The target is a DUF5678 domain-containing protein from Cyanophyceae, and the sequence used here may cover just one of its domains.

Target sequence: MSMSEISVEELAGILEKDNQWLADHYDDLIQKYPGKTVAIENGEVVAVGNDYGDVYRPFLKEKRLVMPLVVEVPHPDDRHDGVLLSFR

The site combines a helical surface with neighbouring strands and loops. The binder is a nanobody (VHH).

Starting nanobody: QVQLVESGGGLVQPGGSLRLSCAASGIILSDYAVGWYRQAPGKQRELVARSSVLGTTKYADSVKGRFTISRDNDKSTVYLQMNSLKPEDTAVYYCNIKSVPINGLDADESWGQGTQVTVSS

In silico complex, binder last:
């Protein structure tokens, strides 16, 4: 998809879907990738790294109109429910 | 050293069921997105079912409601349960796994050798 071929409505739709997916799977991400940074695209984790730069940099080298959603995943101890992992 | 071995294919009558298995060795399966693809003679390989590393599934429209992908990470095995089989499901079925790139490293992707499914009266 070229830059000239994506509309504002398409971009908003992509962002909305990715944010909804993130909300639905946030606890799964904490269990799987605690303390990591992840890139989310089209309902999938497409990259994992230690910080934003490690995850985001490879995508900057690609000719993309839409960047994946990149989020920092907290450790279980750093969220409201962190006590669940403290008792393991 | 990754090896994927499919099994469970065969000849079945329309309306029948088969369960495909894909034994994966040399990996920690929970780190991989997994999938099943199929290819009929003279056609392009197509996605049948996929399960992401977090368990989100996607299905081809032609198989929704009839096929179910699953996995057992402890047994390093991927499954495809195929119900209500039709002649148009006849194809070679391939297991696929793909890791998530970590710290900028390339993803690892592997394919099985395939197992034949034939649906014929």
């Amino acid at each position: 998809m070229s830059m000239s071929e994506i509309s504002v409505e398409e971009l908003a739709g992509i962002l909305e879907k990715d944010n909804q997916w993130l909300a639905d799977h946030y606890d799964d991400l904490i269990q799987k990738y605690p303390g990591k940074t992840v890139a989310i695209e089209n309902g999938e984790v497409v990259a994992v790294g230690n910080d934003y730069g490690d995850v985001y940099r490879p995508f900057l080298k690609e000719k993309r109109l839409v960047m994946p959603l990149v989020v920092e995943v907290p450790h279980p101890d750093d969220r409201h429910d962190g006590v669940l992992l403290s008792f393991r | 050293q990754v090896q994927l071995v499919e099994s469970g294919g065969g000849l079945v009558q329309p309306g029948g069921s088969l369960r495909l298995s894909c034994a994966a060795s040399g990996i920690i399966l929970s780190d991989y997105a997994v999938g099943w693809y199929r290819q009929a003679p003279g056609k392009q390989r197509e996605l049948v079912a996929r399960s992401s590393v977090l368990g989100t599934t996607k299905y081809a429209d032609s198989v929704k409601g009839r096929f179910t992908i699953s996995r057992d990470n402890d047994k390093s095995t991927v499954y495809l349960q195929m119900n209500s089989l039709k002649p148009e499901d006849t194809a070679v079925y391939y297991c696929n796994i793909k890791s998530v790139p970590i710290n900028g490293l390339d993803a690892d992707e592997s394919w099985g050798q395939g197992t034949q499914v034939t649906v014929s009266s």

Both chains are numbered sequentially, with no antibody numbering scheme. On the target, W21, H25, D28, L29 and K32 form the helical side of the site, followed by the loop residue Y33. The strand side runs from E44 to G49, with N42, N50 and D54 nearby. At the start, the binder's CDR1 meets target K32, CDR2 spans the helix and the beginning of the strand, and CDR3 lies further along the strand.

All structures here are predictions, and effects on binding are estimated from the modelled interfaces rather than measured. Each candidate is built from and compared with the template, the best design so far. Swaps always refer to binder residues.

## Candidate 1: V53I and P101V

Combining V53I in CDR2 with P101V in CDR3 is predicted to be deleterious. In the template, binder V53 rests against target V45, and binder P101 forms a backbone hydrogen bond with target V48. The candidate cannot be placed confidently, so there are no new contacts to compare. Extra bulk at 53 or the loss of proline's rigidity could contribute, but the swaps cannot be separated.

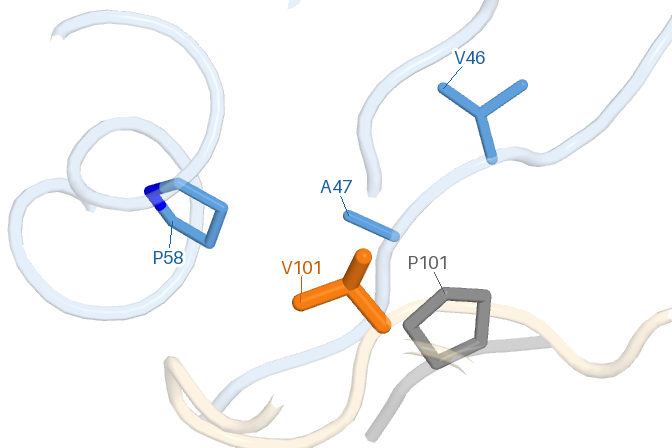
P101V near target V46, A47 and P58, with the old side chain in gray, the new one in orange and target residues in blue. Here and below, any dashes link polar atoms that lie close in one sampled model; the text goes by what most predictions agree on, which may be fewer bonds.

## Candidate 2: I102L

The CDR3 swap I102L is predicted to be neutral. Isoleucine only grazes target V48, whereas leucine packs against it. The closer hydrophobic contact brings no evident benefit, and the template is unchanged.

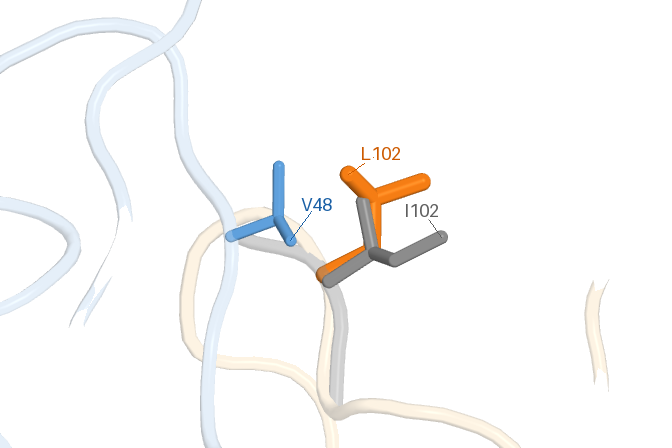
I102L beside target V48.

## Candidate 3: S30G and I102M

With S30G in CDR1 and I102M, the candidate ranks about level with the template. Glycine keeps the hydrogen bond to target K32, which uses the binder's backbone and needs no side chain. Methionine packs against target V48, while binder N103 loses its hydrogen bond to the backbone of target N50. Neither swap is kept.

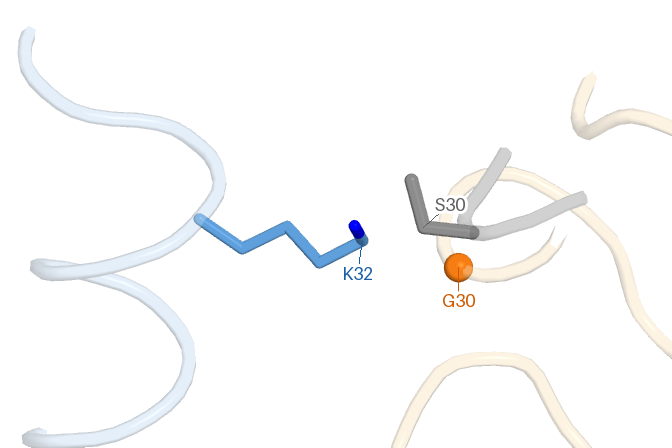
S30G beside target K32.

## Candidate 4: A33N and N103D

A33N in CDR1 together with N103D in CDR3 gives a predicted gain. Binder A33 has no stable contact, but asparagine reaches the target strand, packing against E44 and hydrogen bonding to both E44 and the V45 backbone. Aspartate at 103 retains the backbone pairing with target V48 and gives up the bond to target N50.

Elsewhere, binder R50 adds packing to its salt bridge with target E44, and binder P101 settles against target A47. Binder S30 and D31 lose their hydrogen bond and salt bridge to target K32. The new polar contacts at 33 are a plausible source of the gain, although the pair shares the credit. Both swaps enter the template.

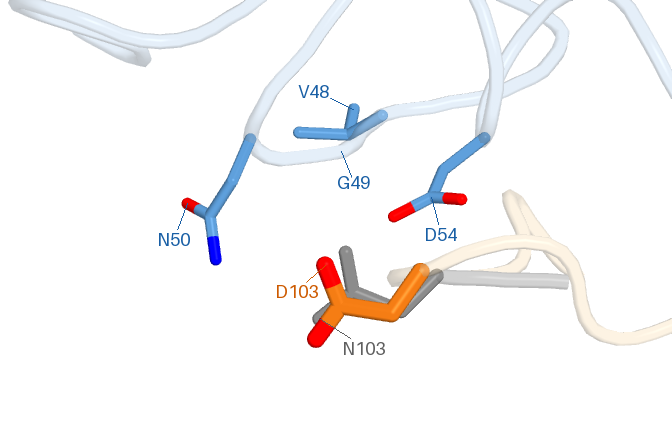
N103D with target V48, G49, N50 and D54.

## Candidate 5: D103T

D103T is predicted to weaken binding. Threonine preserves the backbone bond with target V48 and adds packing against target D54. Binder S30 regains its bond to target K32 and binder V53 contacts target Y33, but binder N33 loses its hydrogen bond to target E44. That loss may outweigh the additions, and aspartate stays.

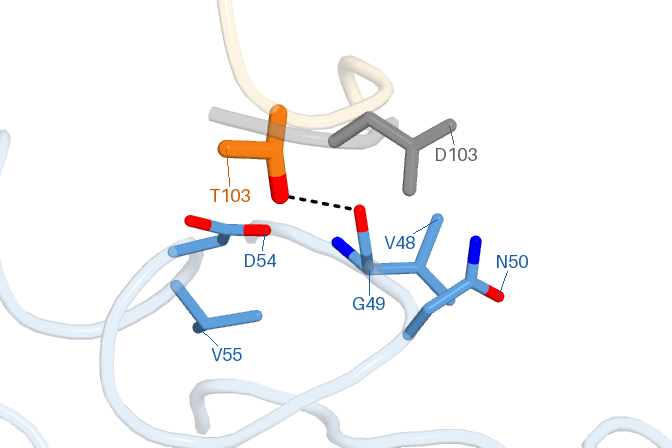
D103T with target V48, G49, N50, D54 and V55.

## Candidate 6: L54R and D103L

The pair L54R and D103L ranks far worse, and no reliable complex emerges. In the template, binder L54 nestles among target W21, D28, L29, K32 and V45, and binder D103 pairs with the backbone of target V48. A charged arginine probably fits poorly in the largely hydrophobic surroundings of the leucine, even with target D28 nearby. The swap at 103 may also contribute.

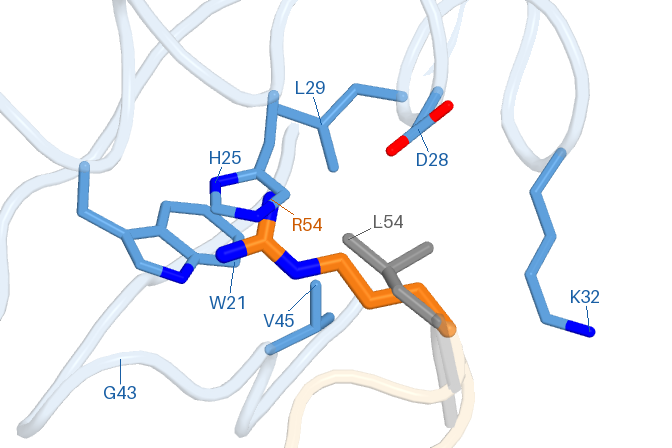
L54R, laid onto the earlier design's pose, among target W21, H25, D28, L29, K32, G43 and V45.

## Candidate 7: S30D and V53G

Predicted affinity decreases with S30D and V53G. Binder position 30 goes from a glancing contact with target K32 to a backbone hydrogen bond, and glycine at 53 replaces valine's packing on that lysine with another backbone bond. Binder D31 recovers its salt bridge to target K32, and binder T56 engages target W21 and the G43 backbone, while binder V100 loses its packing on target V46. The added contacts may not make up for the lost nonpolar packing, though neither swap is isolated.

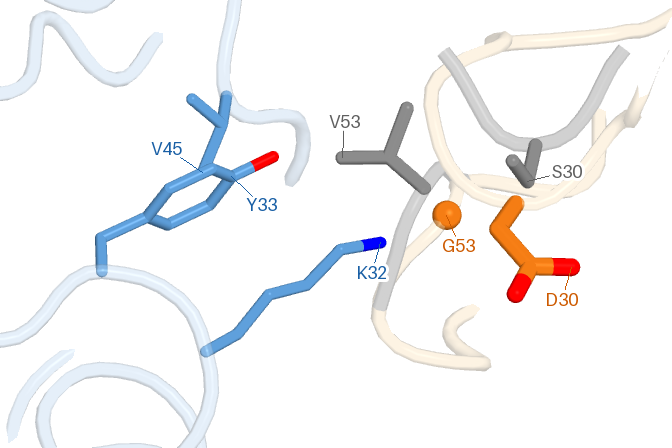
V53G and S30D with target K32, Y33 and V45.

## Candidate 8: I102S

I102S is predicted to be beneficial. Serine, like isoleucine, only brushes target V48, so the contacts do not explain the result. Since packing by leucine or methionine brought no gain, one possibility is that this position is fairly exposed and suits a small polar residue. S102 is carried forward.

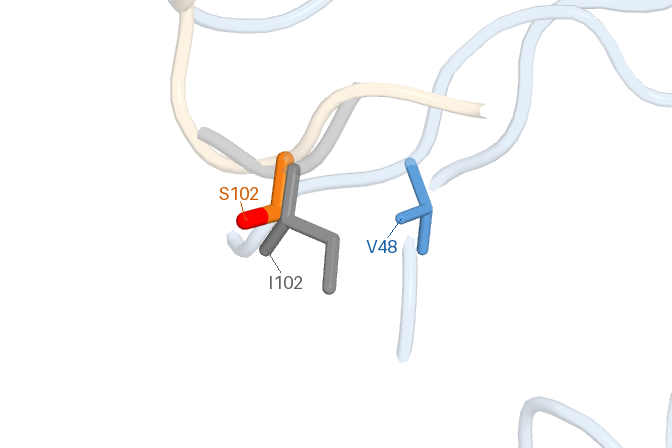
I102S beside target V48.

## Candidate 9: R50S

A large predicted loss follows R50S in CDR2. The binder's arginine packs against target E44 and forms a salt bridge with it, whereas serine makes no lasting contact. Binder N33 also loses its packing on target E44 and its bond to the V45 backbone, and binder P101 no longer packs on target A47. Binder K58 forms a salt bridge to target E44 instead, without rescuing the design. The arginine appears to support the surrounding interface as well as supplying a charge.

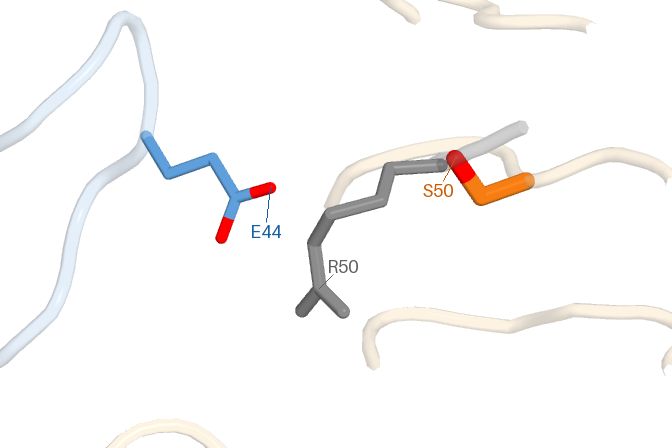
R50S beside target E44.

## Candidate 10: R50H and D103S

R50H with D103S is predicted to be strongly deleterious. Histidine packs against target E44 and hydrogen bonds to it, but the salt bridge is gone. Serine at 103 contacts target D54 instead of pairing with the V48 backbone, and binder K58 loses its hydrogen bond to the backbone of target N42. The result fits a need for a long, positive side chain at binder position 50, although D103S may share responsibility.

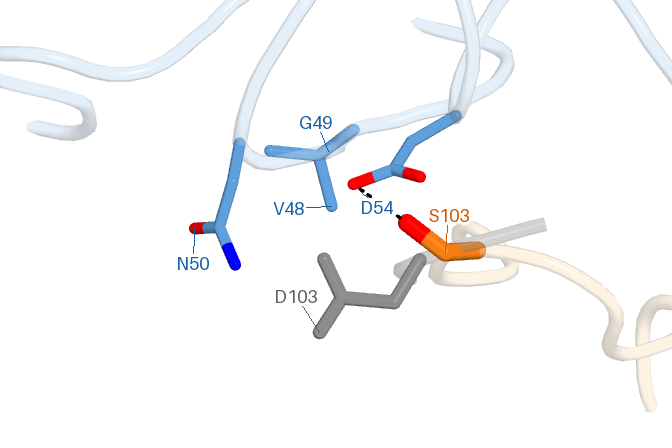
D103S with target V48, G49, N50 and D54.

## Candidate 11: S102I and D103N

S102I and D103N, which restore the starting residues, rank worse than the template. Position 102 still makes only marginal contact with target V48. Asparagine at 103 keeps the backbone pairing with that valine and recovers the bond to target N50. Undoing the favourable I102S could account for the decline, so the effect of D103N alone remains unclear.

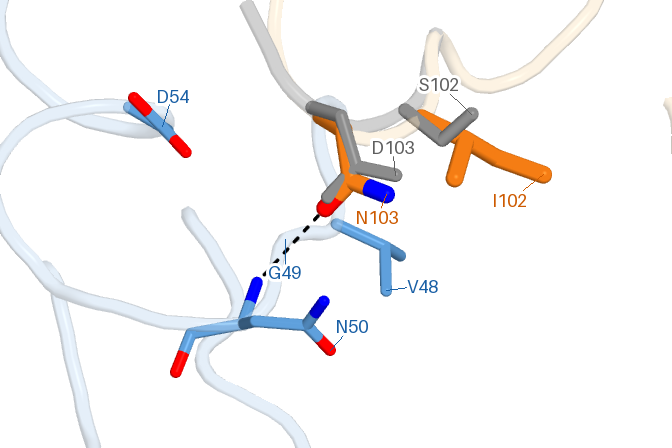
D103N and S102I with target V48, G49, N50 and D54.

## Candidate 12: I28T and P101L

Together, I28T in CDR1 and P101L are predicted to strengthen binding. Binder position 28 has no persistent target contact before or after. At 101, proline's packing on target A47 and backbone bond with target V48 give way to a light touch on V48.

The strand pairing shifts: binder D103 loses its backbone bond with target V48, binder V100 gains one, and binder S102 also pairs with that residue in the resulting design. Binder D31 gains a hydrogen bond to target Y33, and binder V53 a backbone bond to target K32. Packing is lost between binder N33 and target E44, and between binder V100 and target V45. Removing proline frees a backbone NH and may let CDR3 lie differently along the strand, but I28T could matter too. Both swaps join the template.

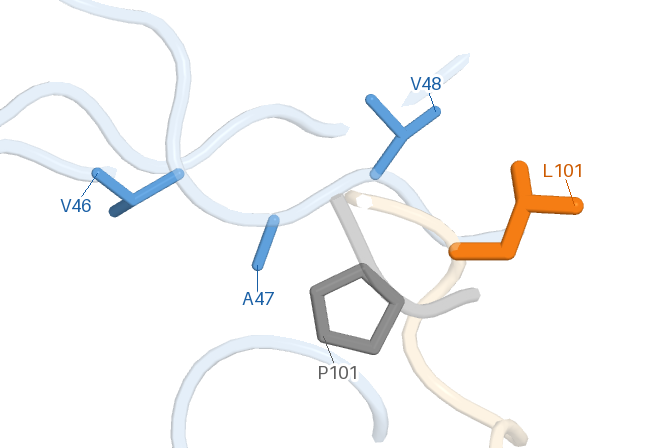
P101L with target V46, A47 and V48.

## Candidate 13: S30Q

S30Q leaves predicted affinity essentially unchanged. Serine hydrogen bonds to target K32 through both backbone and side chain, and glutamine keeps only the backbone bond. The side-chain bond therefore seems dispensable. The template retains serine.

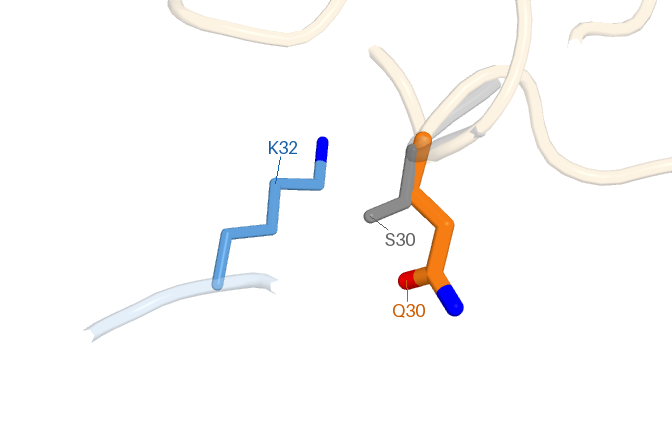
S30Q beside target K32.

## Candidate 14: L54Y and S102Y

Introducing L54Y and S102Y produces a large predicted loss, with no dependable placement on the target. In the template, binder L54 fits between the target helix and V45, and binder S102 pairs with the backbone of target V48. Tyrosine could crowd the leucine's niche or disturb the strand pairing, and this candidate cannot distinguish the two.

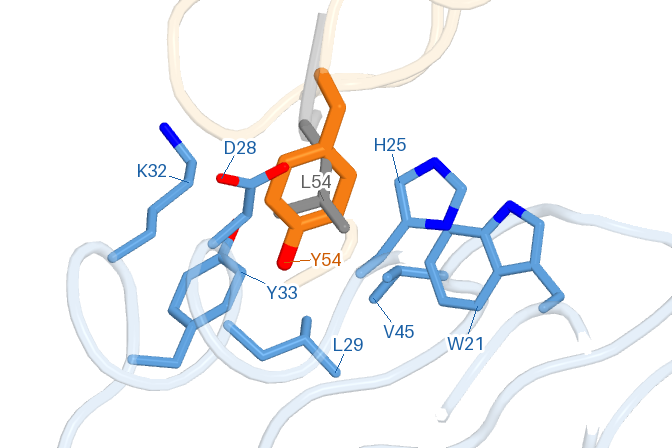
L54Y among target W21, H25, D28, L29, K32, Y33 and V45.

## Candidate 15: V100F

The single CDR3 swap V100F ranks far worse. Valine packs along target V46, A47 and V48 while hydrogen bonding to the V48 backbone. With phenylalanine, the binder's position becomes uncertain. Both residues are hydrophobic, so shape is the likely problem: a compact, β-branched side chain suits strand pairing, whereas a ring may hold the backbones apart.

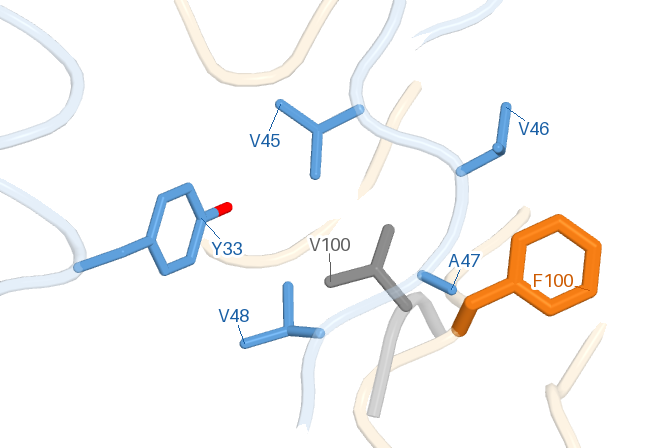
V100F with target Y33, V45, V46, A47 and V48.

## Candidate 16: K58L and V100F

Pairing K58L in CDR2 with V100F is predicted to weaken binding sharply, again without a trustworthy pose. Leucine cannot supply the side-chain hydrogen bond that binder K58 makes to the backbone of target N42. However, V100F alone already causes a large predicted loss, so the candidate shows only that K58L does not rescue it.

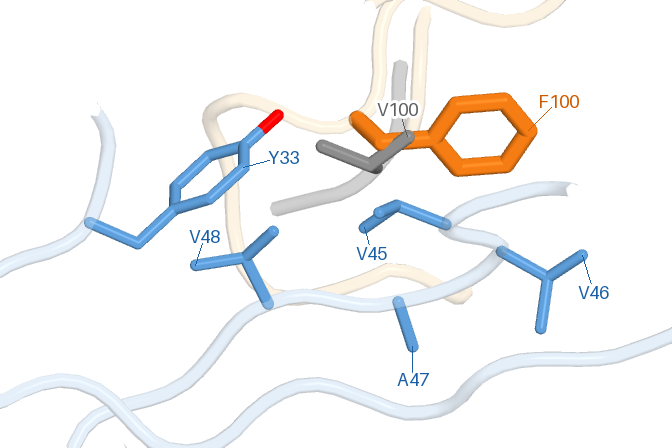
V100F with target Y33, V45, V46, A47 and V48.

## Candidate 17: V53E

Predicted affinity decreases steeply with V53E. Glutamate keeps valine's backbone bond to target K32 and its packing on target Y33 and V45, and adds a salt bridge to K32 and a hydrogen bond to Y33. Binder D31 trades its bond to target Y33 for a salt bridge with K32, binder L54 loses its packing on that lysine, and binder V100 loses packing on target A47 while gaining it on V45. The cost of partly burying a charge, along with these rearrangements, probably exceeds the value of the new polar contacts. Valine stays.

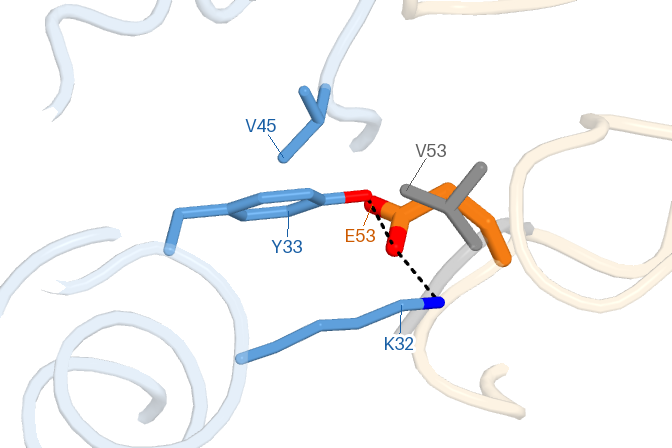
V53E with target K32, Y33 and V45.

## The resulting design

Candidate 12 is the best overall, carrying I28T, A33N, P101L, I102S and N103D. It ranks far better than the starting nanobody, and its interface is predicted with confidence.

Final sequence: QVQLVESGGGLVQPGGSLRLSCAASGITLSDYNVGWYRQAPGKQRELVARSSVLGTTKYADSVKGRFTISRDNDKSTVYLQMNSLKPEDTAVYYCNIKSVLSDGLDADESWGQGTQVTVSS

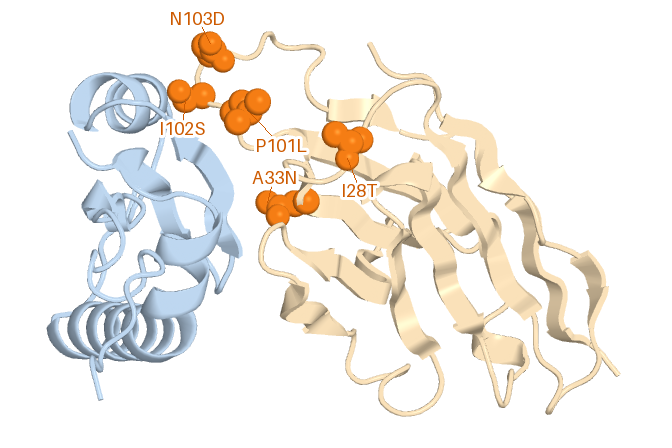
The whole final complex, with the target in pale blue, the binder in pale orange and side chains that differ from the start as orange spheres.

## What the target wants

The predictions favour a long, positive side chain at binder position 50, where arginine meets target E44. Nearby, binder N33 hydrogen bonds to the backbone of target V45. Along the strand, the preferred arrangement has a compact valine at binder position 100 and a small polar serine at 102, both pairing with the backbone of target V48. Proline at 101 is not required, and aspartate ranks above threonine at 103.

On the helical side, the models favour modest aliphatic residues: binder V53 against target Y33 and V45, and binder L54 among target W21, L29, K32 and V45. The evidence at 54 is less direct, because its replacements all come with another swap. Binder position 30 tolerates variation, probably because its backbone can bond to target K32.

The predictions argue against removing the arginine at binder position 50, placing an aromatic ring at 100 or adding a negative charge at 53, and more tentatively against large or charged residues at 54. An extra salt bridge or hydrophobic contact is not in itself a predicted gain, especially when it disturbs the existing fit.